Substitutions in an antibody Fv modelled against a CRP-like protein

The starting design was an antibody Fv placed against a CRP-like cAMP-binding protein from Actinocorallia, possibly a single domain of it. All structures and outcomes were computed rather than measured, with effects on binding predicted from modelled interfaces.

Target: MFLSLLSEDVKHEIHHVGSSVFYRRNQNLMREGTVLDAVRVLDSGWVKVWARRDGQEQILDLLGPGTILGELELADDQSQLCYITALTDVRATAVQPERFKALAERNPEVYRALAHAITLKFRDEHALRMAHHGTQRLRVLLVRLADRYGRPTPDGFVHVAIPITRTLLASWARLTTAASGKIVTRAFGAGVQFRPDGLLIRRACLEEPDDDL

Starting design: VH: DVQLQESGPSLVKPSQTLSLTCSVTGDSITSGMWSWIRKFPGNRLEYMGYVDDEGYTDYNPSLKSRISITRDTSKNQYYLDLNSVTTEDTATYYCANWAAEYWGQGTLVTVSA VL: DIVLTQSPATLSVTPGNSVSLSCRASQSIIDFLHWYQQKSHESPRLLIKFASILVSGIPSRFSGSGSGTDFTLSINSVETEDFGMYFCQQQNIGPFTFGGGTKLEIK

The two are predicted to dock like this:
Amino acid sequence: MFLSLLSEDVKHEIHHVGSSVFYRRNQNLMREGTVLDAVRVLDSGWVKVWARRDGQEQILDLLGPGTILGELELADDQSQLCYITALTDVRATAVQPERFKALAERNPEVYRALAHAITLKFRDEHALRMAHHGTQRLRVLLVRLADRYGRPTPDGFVHVAIPITRTLLASWARLTTAASGKIVTRAFGAGVQFRPDGLLIRRACLEEPDDDL
Amino acid sequence: DVQLQESGPSLVKPSQTLSLTCSVTGDSITSGMWSWIRKFPGNRLEYMGYVDDEGYTDYNPSLKSRISITRDTSKNQYYLDLNSVTTEDTATYYCANWAAEYWGQGTLVTVSA
Amino acid sequence: DIVLTQSPATLSVTPGNSVSLSCRASQSIIDFLHWYQQKSHESPRLLIKFASILVSGIPSRFSGSGSGTDFTLSINSVETEDFGMYFCQQQNIGPFTFGGGTKLEIK
């Protein structure tokens, strides 16, 4: 994502001026309301982006290798909007904000990659916002997971090797776990399967029907 | 190899609760989703419902007021309770995984006075 | 609920001949159609999953085809052990439903 838009020289510079940091599963990388201490680029592993709303965890996004964290707070100098927590073991490169700004001023491609990353986040939020019903929101999220992160299997499924639980997907879709589970089974049947090593998705079951159900 | 085995009474009186046990071997009950399916006289099959890997259930609407599926993870078993049975509930009852890839042997339950 | 209609209800065949069994869905189920065989006093056995994928250990004389609403199970050169009931099942839209079955019997 962010890293894939950069030249190899700039990637090396980021890793040179930054520090490697390790997070175990369930450790926080960032906390809501804190001042930005570093911009982070994910080198390996997966994180959830979430906020507490009405006493409940609300999942906002899942992010993987090559993604930048803290870019919004760097741009507007405001505090962290949300929690970012490791879903797997995570290795990241942490760069002090002023060092990152200096790197970006020396390398204009960094600003273009930041603009692209922010634009993608906006388009993702727009797609989810336009999905007015729970089934539509689940379809948007499952399509996103399958198309971005799925790898083909021999049986005609794609395997999304991210430890996504039923509860996590439900929260991301703004549904209770019970409602989400019923919708997934009733709307997508055997085409969406939760496994310990991720999701199996049969992509065809996610297509919008021509006729209303 | 995943194996499923039904157990329970073969005769139940009308208005009573039909209670069956499925014992699962070769896999942990918490790593999958598990169902009950019945076959009526005359070869009609009905998918009754399931319990998911987090313990949530969903039931065929034709049965939802009468059916309960539960599990005991320490025994690696799951259960069917069907309340207020009538002679029309006479069937062979199968436990199976959610996708119906693995089936138990089936147990005939007769509902009669 | 999705209704699956199997035809014919009974199919008489001489061993060595080939047959086709039909399953029609009341609405599209994509390729989420599975075929089961059930012999007397046995539990159902999965033969074909997702319309056309032969399950490991099932003889290659069995094959499946179709998508949408119309599906076919084919048995090339029927053997004596193939006689029994055949059911289709859909797993696209809950609740999952079965067809009424086709009895394959010796002619």

Numbering is sequential along each chain, without an antibody scheme. Binder residues are marked VH or VL, and unmarked residues belong to the target.

In the starting model, CDR-H2 lay along the helical residues from R166 to R186, with salt bridges from VH D53 to R166 and VH D58 to R186. CDR-H3 and CDR-L3 met around T185 and the G189–G191 loop. CDR-L1 and CDR-L2 covered F157, R202, A204 and C205, with salt bridges from VL D31 to R202 and framework VL K49 to D155. Each variant was compared with the baseline, the best design up to that point, which began as this one.

VH E54D and VH T57Y were made together in CDR-H2. VH E54 had packed on R166 and hydrogen-bonded to T167, while VH T57 only grazed K182. The calculation strongly disfavored the variant and gave no reliable pose. Aspartate may have been too short to reach T167, or tyrosine too bulky for its place.

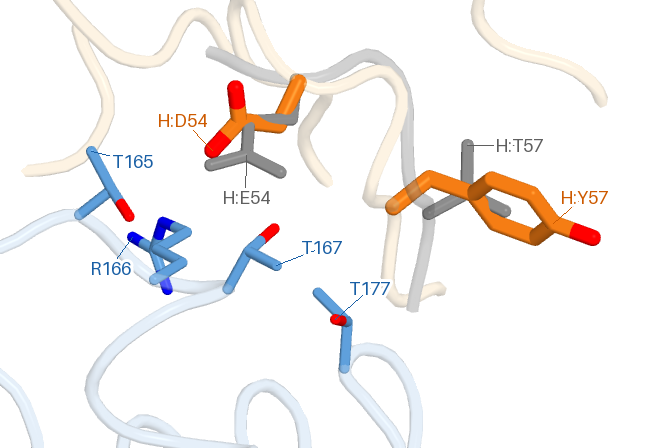
VH E54D and VH T57Y near T165, R166, T167 and T177, with old side chains gray, new ones orange and target residues blue. The close-ups each come from a single predicted structure, whose polar contacts are dashed; a bond that most other predictions lack is treated as absent in the text.

VL I30L was paired with VL G94M. The isoleucine, in CDR-L1, had rested on A204 and C205, and the glycine, in CDR-L3, made a backbone hydrogen bond with R186. Predicted binding was greatly reduced, and the placement became uncertain. Altered branching or lost backbone flexibility could have been responsible.

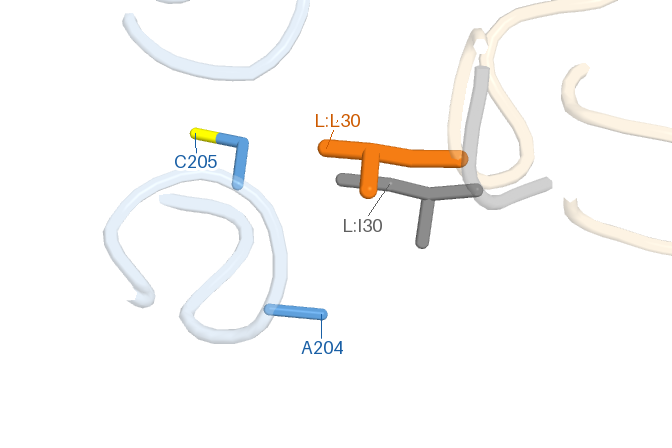
VL I30L beside A204 and C205, overlaid on the baseline pose.

VH D58W and VL F32E replaced an aspartate that packed on K182 and paired with R186, and a CDR-L1 ring that covered A190, G191, R202 and C205. This combination was heavily disfavored by the calculation, with no dependable pose. It removed an acid from a basic patch and brought a charge to a largely nonpolar one, both plausible costs.

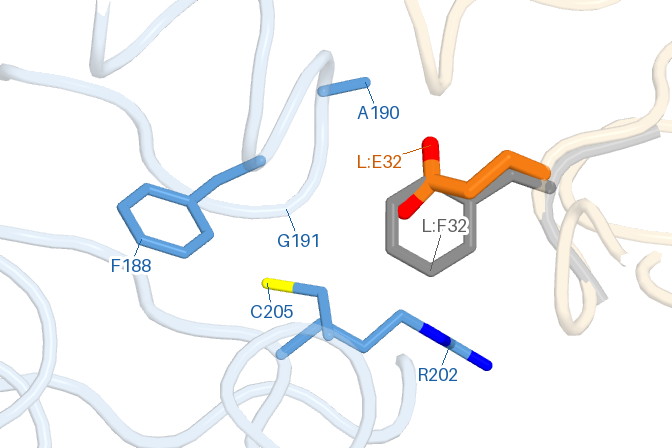
VL F32E among F188, A190, G191, R202 and C205, overlaid on the baseline pose.

VH Y59D, at a CDR-H2 residue that just brushed R186, accompanied VL F32K, at the ring over A190 and C205. Predicted binding fell sharply, and the Fv could not be placed with confidence. Lysine near R202 may have been repelled, though losing the tyrosine could also have unsettled CDR-H2.

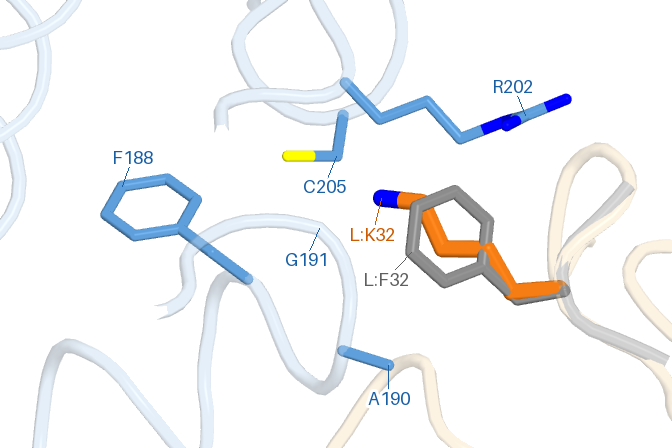
VL F32K among F188, A190, G191, R202 and C205, overlaid on the baseline pose.

VH W98G was combined with VL G94Q. The CDR-H3 tryptophan had lain on T185, G189 and A190, close to the glycine's backbone bond with R186. The calculation disfavored the pair by a wide margin, and no trustworthy pose emerged. Removing the indole probably left a central cavity, although glutamine may have contributed.

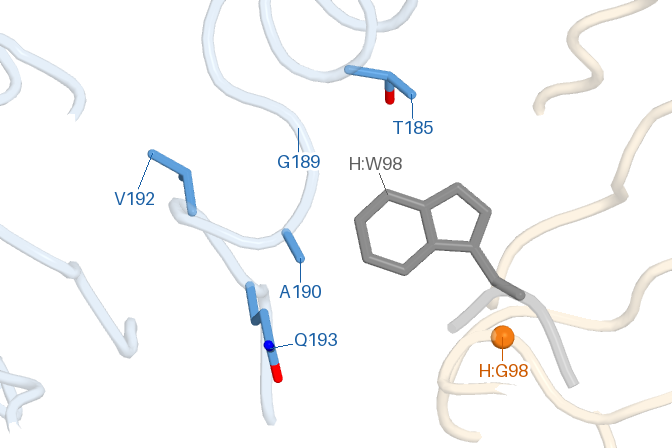
VH W98G near T185, G189, A190, V192 and Q193, overlaid on the baseline pose.

VH Y56N and VL G94A changed the CDR-H2 tyrosine lying on T177 and A178 and the glycine bonded to R186. Predicted binding was much reduced, without a settled pose, so the cause could not be traced to either site. The baseline remained the starting design.

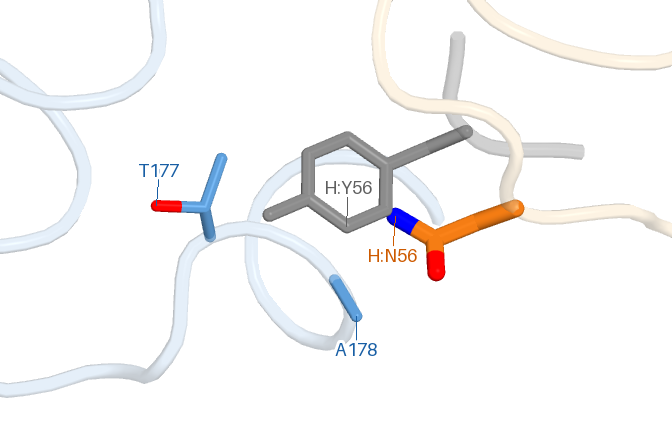
VH Y56N beside T177 and A178.

VL F32M and VL F50W exchanged two phenylalanines, the first over A190, G191, R202 and C205 and the second, in CDR-L2, against F157 and R202. The variant was strongly favored by the calculation and became the baseline. VL M32 kept A190, R202 and C205, and VL W50 packed on F157 and A190. VL G94 also gained a backbone bond with T185, on which VL F96 now packed. Flexible, uncharged methionine may have let CDR-L3 settle closer, but the tryptophan's share was not separated.

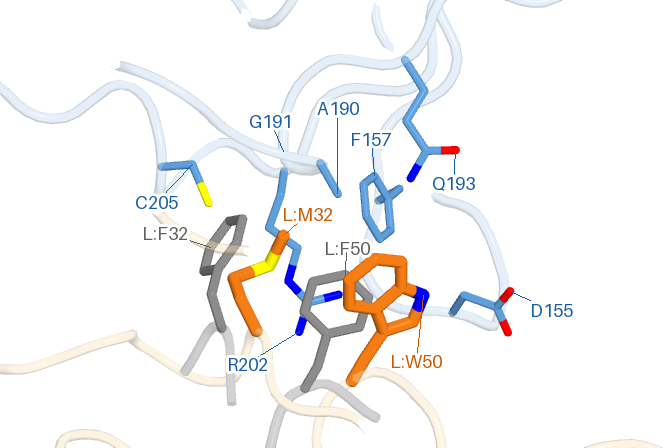
VL F32M and VL F50W with D155, F157, A190, G191, Q193, R202 and C205.

VH M33L and VL Q91L altered a CDR-H1 residue packed on R166 and a CDR-L3 residue that packed on A190 and bonded to its backbone. Predicted binding was essentially unchanged, and neither was kept. Both leucines preserved those contacts, though VL G94 lost its bond with R186. A backbone bond needs no particular side chain, which may explain the tolerance at VL 91.

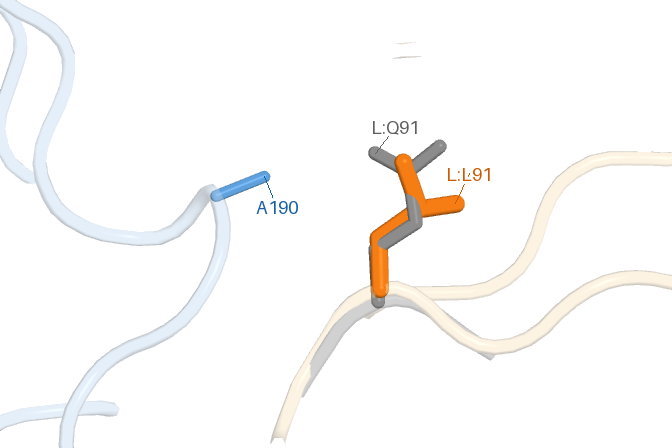
VL Q91L beside A190.

VH D58M and VL G94R replaced the acid at K182 and R186 and the glycine now bonded to both T185 and R186. A large reduction in predicted binding followed, with no reliable placement. Removing a negative charge and adding a positive one probably both worked against this basic helix.

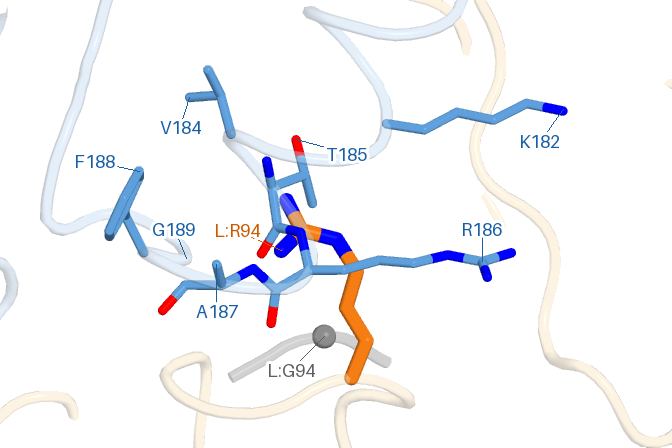
VL G94R near K182 and V184 through G189, overlaid on the baseline pose.

VH A99T changed a CDR-H3 residue with no lasting target contact, while VL W50F reverted the tryptophan on F157 and A190. Predicted binding was improved, and both entered the baseline. VH T99 lightly touched A190 and Q193, and VL F50 again packed on F157 and R202. Either could have supplied the gain. The tryptophan was evidently dispensable, which pointed to methionine as the likelier source of the earlier improvement.

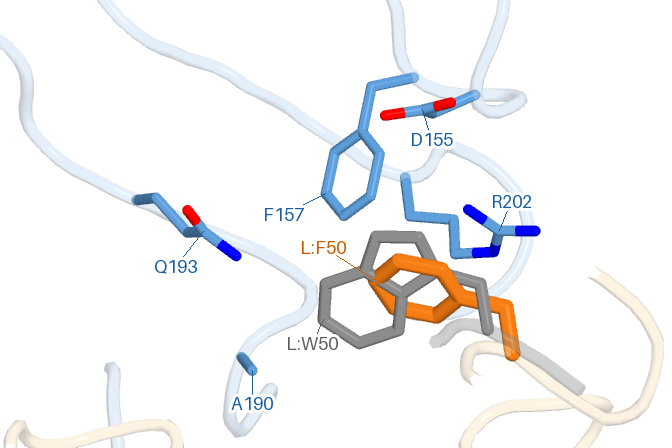
VL W50F with D155, F157, A190, Q193 and R202.

VH S31N, at a CDR-H1 position without steady contact, was paired with VH Y56D, at the ring on T177 and A178. The calculation showed no clear preference, so the baseline stood. VH N31 stayed off the target, VH D56 kept only A178, and VH E54 lost its hydrogen bonds to R166 and T167. Neither the ring nor those bonds appeared indispensable here.

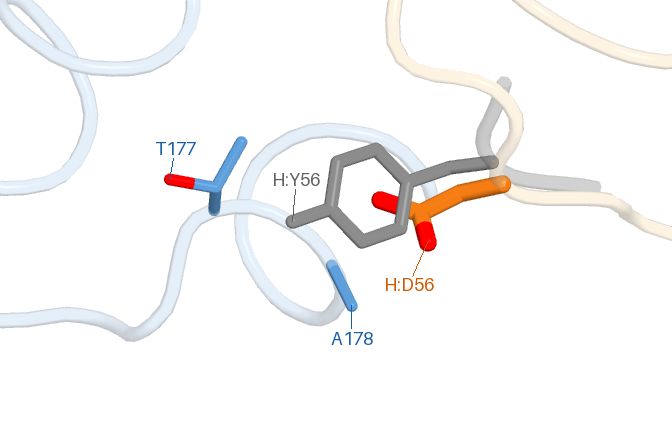
VH Y56D beside T177 and A178.

VL N92K and VL G94M changed CDR-L3 residues whose backbones bonded to G189 and to T185 and R186, respectively. Predicted binding stayed about level, and the pair was dropped. VL K92 kept its bond, but VL M94 only skimmed T185. VH W98 lost T185 and G189, and VH E54 its bond to the R166 backbone. Methionine could thus be accommodated at VL 94 in this setting.

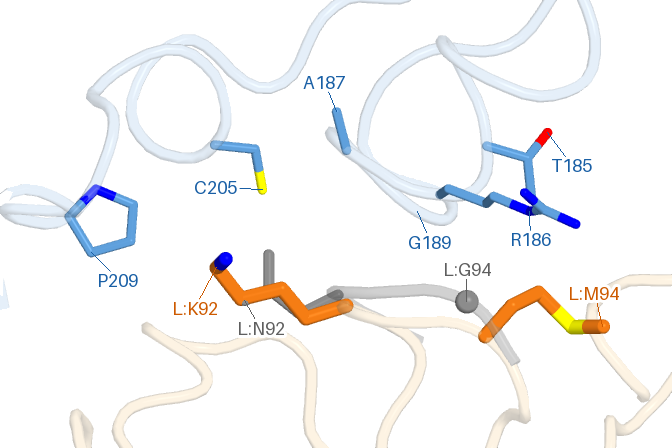
VL N92K and VL G94M with T185, R186, A187, G189, C205 and P209.

VL I30R and VL F50Y modified the side chains on A204 and C205 and on F157 and R202. The calculation neither favored nor disfavored them appreciably, and they were not retained. VL R30 still packed on C205 and hydrogen-bonded to the backbone of A204 and E207, while VL Y50 kept its packing and bonded to Q193. The new bonds may have merely repaid the cost of displacing water.

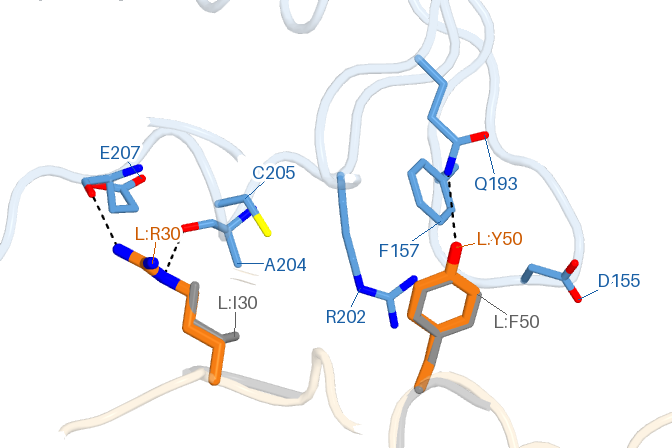
VL I30R and VL F50Y with D155, F157, Q193, R202, A204, C205 and E207.

VH W98Y, at the indole over T185, G189 and A190, came with VL I93S, at a CDR-L3 residue loosely touching T185, R186, A187 and G189. Predicted binding hardly moved, leaving the baseline in place. VL S93 hydrogen-bonded to the R186 backbone, while VH Y98 packed only on A190. Contacts from VH Y56 to A178, VL K49 to D155 and VL G94 to R186 disappeared, so gains and losses may have cancelled.

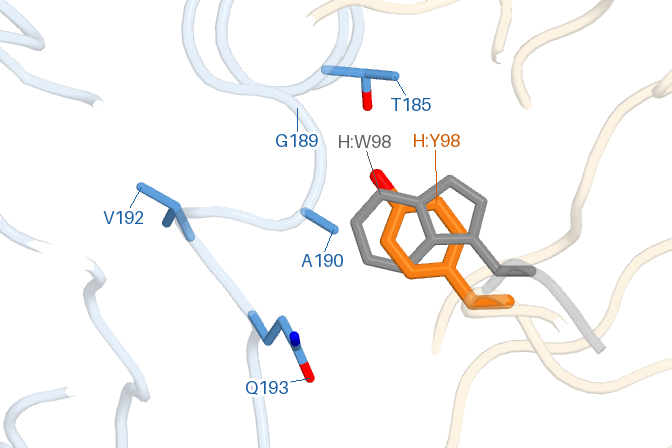
VH W98Y near T185, G189, A190, V192 and Q193.

VH D58N and VL G94P again changed the acid paired with R186 and the glycine bonded to T185 and R186. The variant was strongly disfavored by the calculation and had no convincing pose. Asparagine cannot form a salt bridge, and proline restricts the backbone and lacks an amide hydrogen. Either could have broken the hold on this helix.

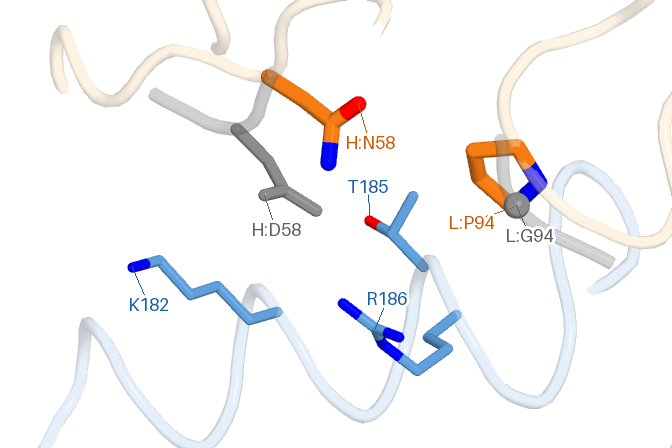
VL G94P and VH D58N with K182, T185 and R186.

VL I93S and VL G94M were combined, replacing the loosely touching isoleucine and its backbone-bonded neighbor. The calculation favored this variant, making it the baseline. VL S93 bonded to the R186 backbone, and VL M94 kept the T185 bond while packing on T185 and R186. VH D53 gained packing on R166, although VH W98 lost T185 and G189. Neither substitution had brought a gain with other partners, suggesting that the small serine helped position the methionine.

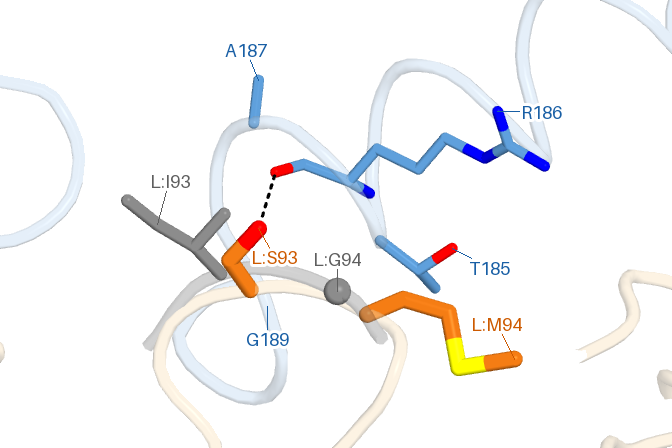
VL G94M and VL I93S with T185, R186, A187 and G189.

VH Y56E and VH T99I replaced the tyrosine on T177 and A178 and the threonine grazing A190 and Q193. Predicted binding was greatly reduced, and both were discarded. VH E56 kept only A178, VH I99 remained a glancing contact, and VH E54 lost T167. VH W98 shifted from A190 and Q193 to T185, while VL D31 gained packing on R202 and VL M32 on G191. Aspartate at VH 56 had lost similar contacts without penalty, so isoleucine may have displaced the tryptophan, but the contacts did not fully explain the drop.

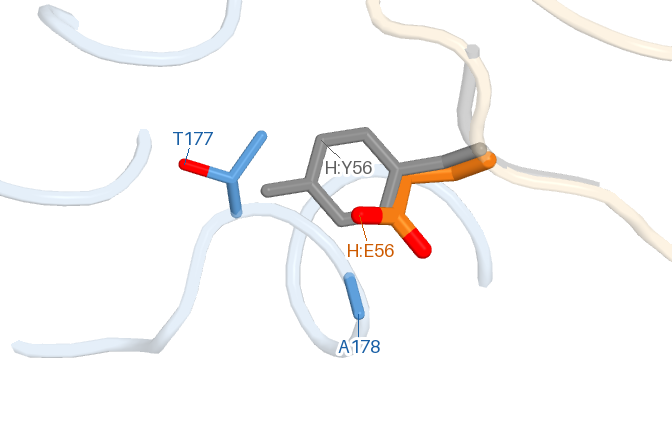
VH Y56E beside T177 and A178.

The best design overall carried VH A99T, VL F32M, VL I93S and VL G94M. Its predicted binding was greatly improved over the start, and its interface was modelled with confidence.

Final design: VH: DVQLQESGPSLVKPSQTLSLTCSVTGDSITSGMWSWIRKFPGNRLEYMGYVDDEGYTDYNPSLKSRISITRDTSKNQYYLDLNSVTTEDTATYYCANWTAEYWGQGTLVTVSA VL: DIVLTQSPATLSVTPGNSVSLSCRASQSIIDMLHWYQQKSHESPRLLIKFASILVSGIPSRFSGSGSGTDFTLSINSVETEDFGMYFCQQQNSMPFTFGGGTKLEIK

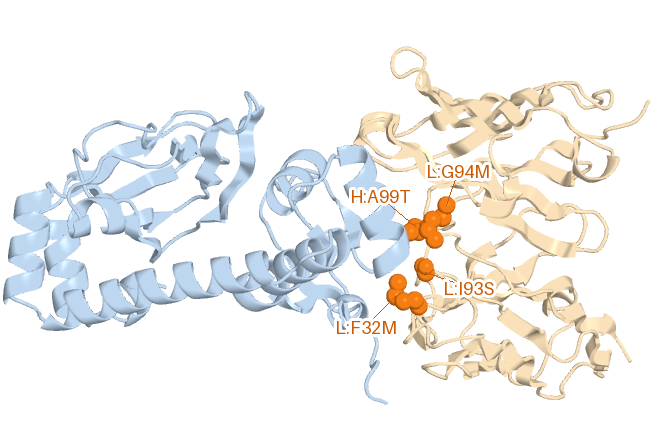
The whole final complex, with the target pale blue, the binder pale orange and side chains that differ from the start as orange spheres.

Taken together, the predictions favored an acidic CDR-H2 facing the target's basic helices, with VH D52, D53 and E54 around R166, VH D58 at K182 and R186, and VH Y50 and Y56 against T185, T177 and A178. Around A190 they favored uncharged packing from methionine at VL 32 and an aromatic at VH 98, with threonine beside it at VH 99. CDR-L3 held the T185–A190 stretch largely through backbone bonds, and did best with serine at VL 93 and methionine at VL 94 together. Phenylalanine at VL 50 sufficed for F157 and R202, flanked by the salt bridges of VL D31 and VL K49.

The predictions argued against removing the acid at VH 58, charging VL 32, stripping the ring from VH 98, placing arginine or proline at VL 94, or combining VH E56 with VH I99. Extra hydrogen bonds at the rim brought no computed gain. Because substitutions always came in pairs, each single-position preference remains an inference.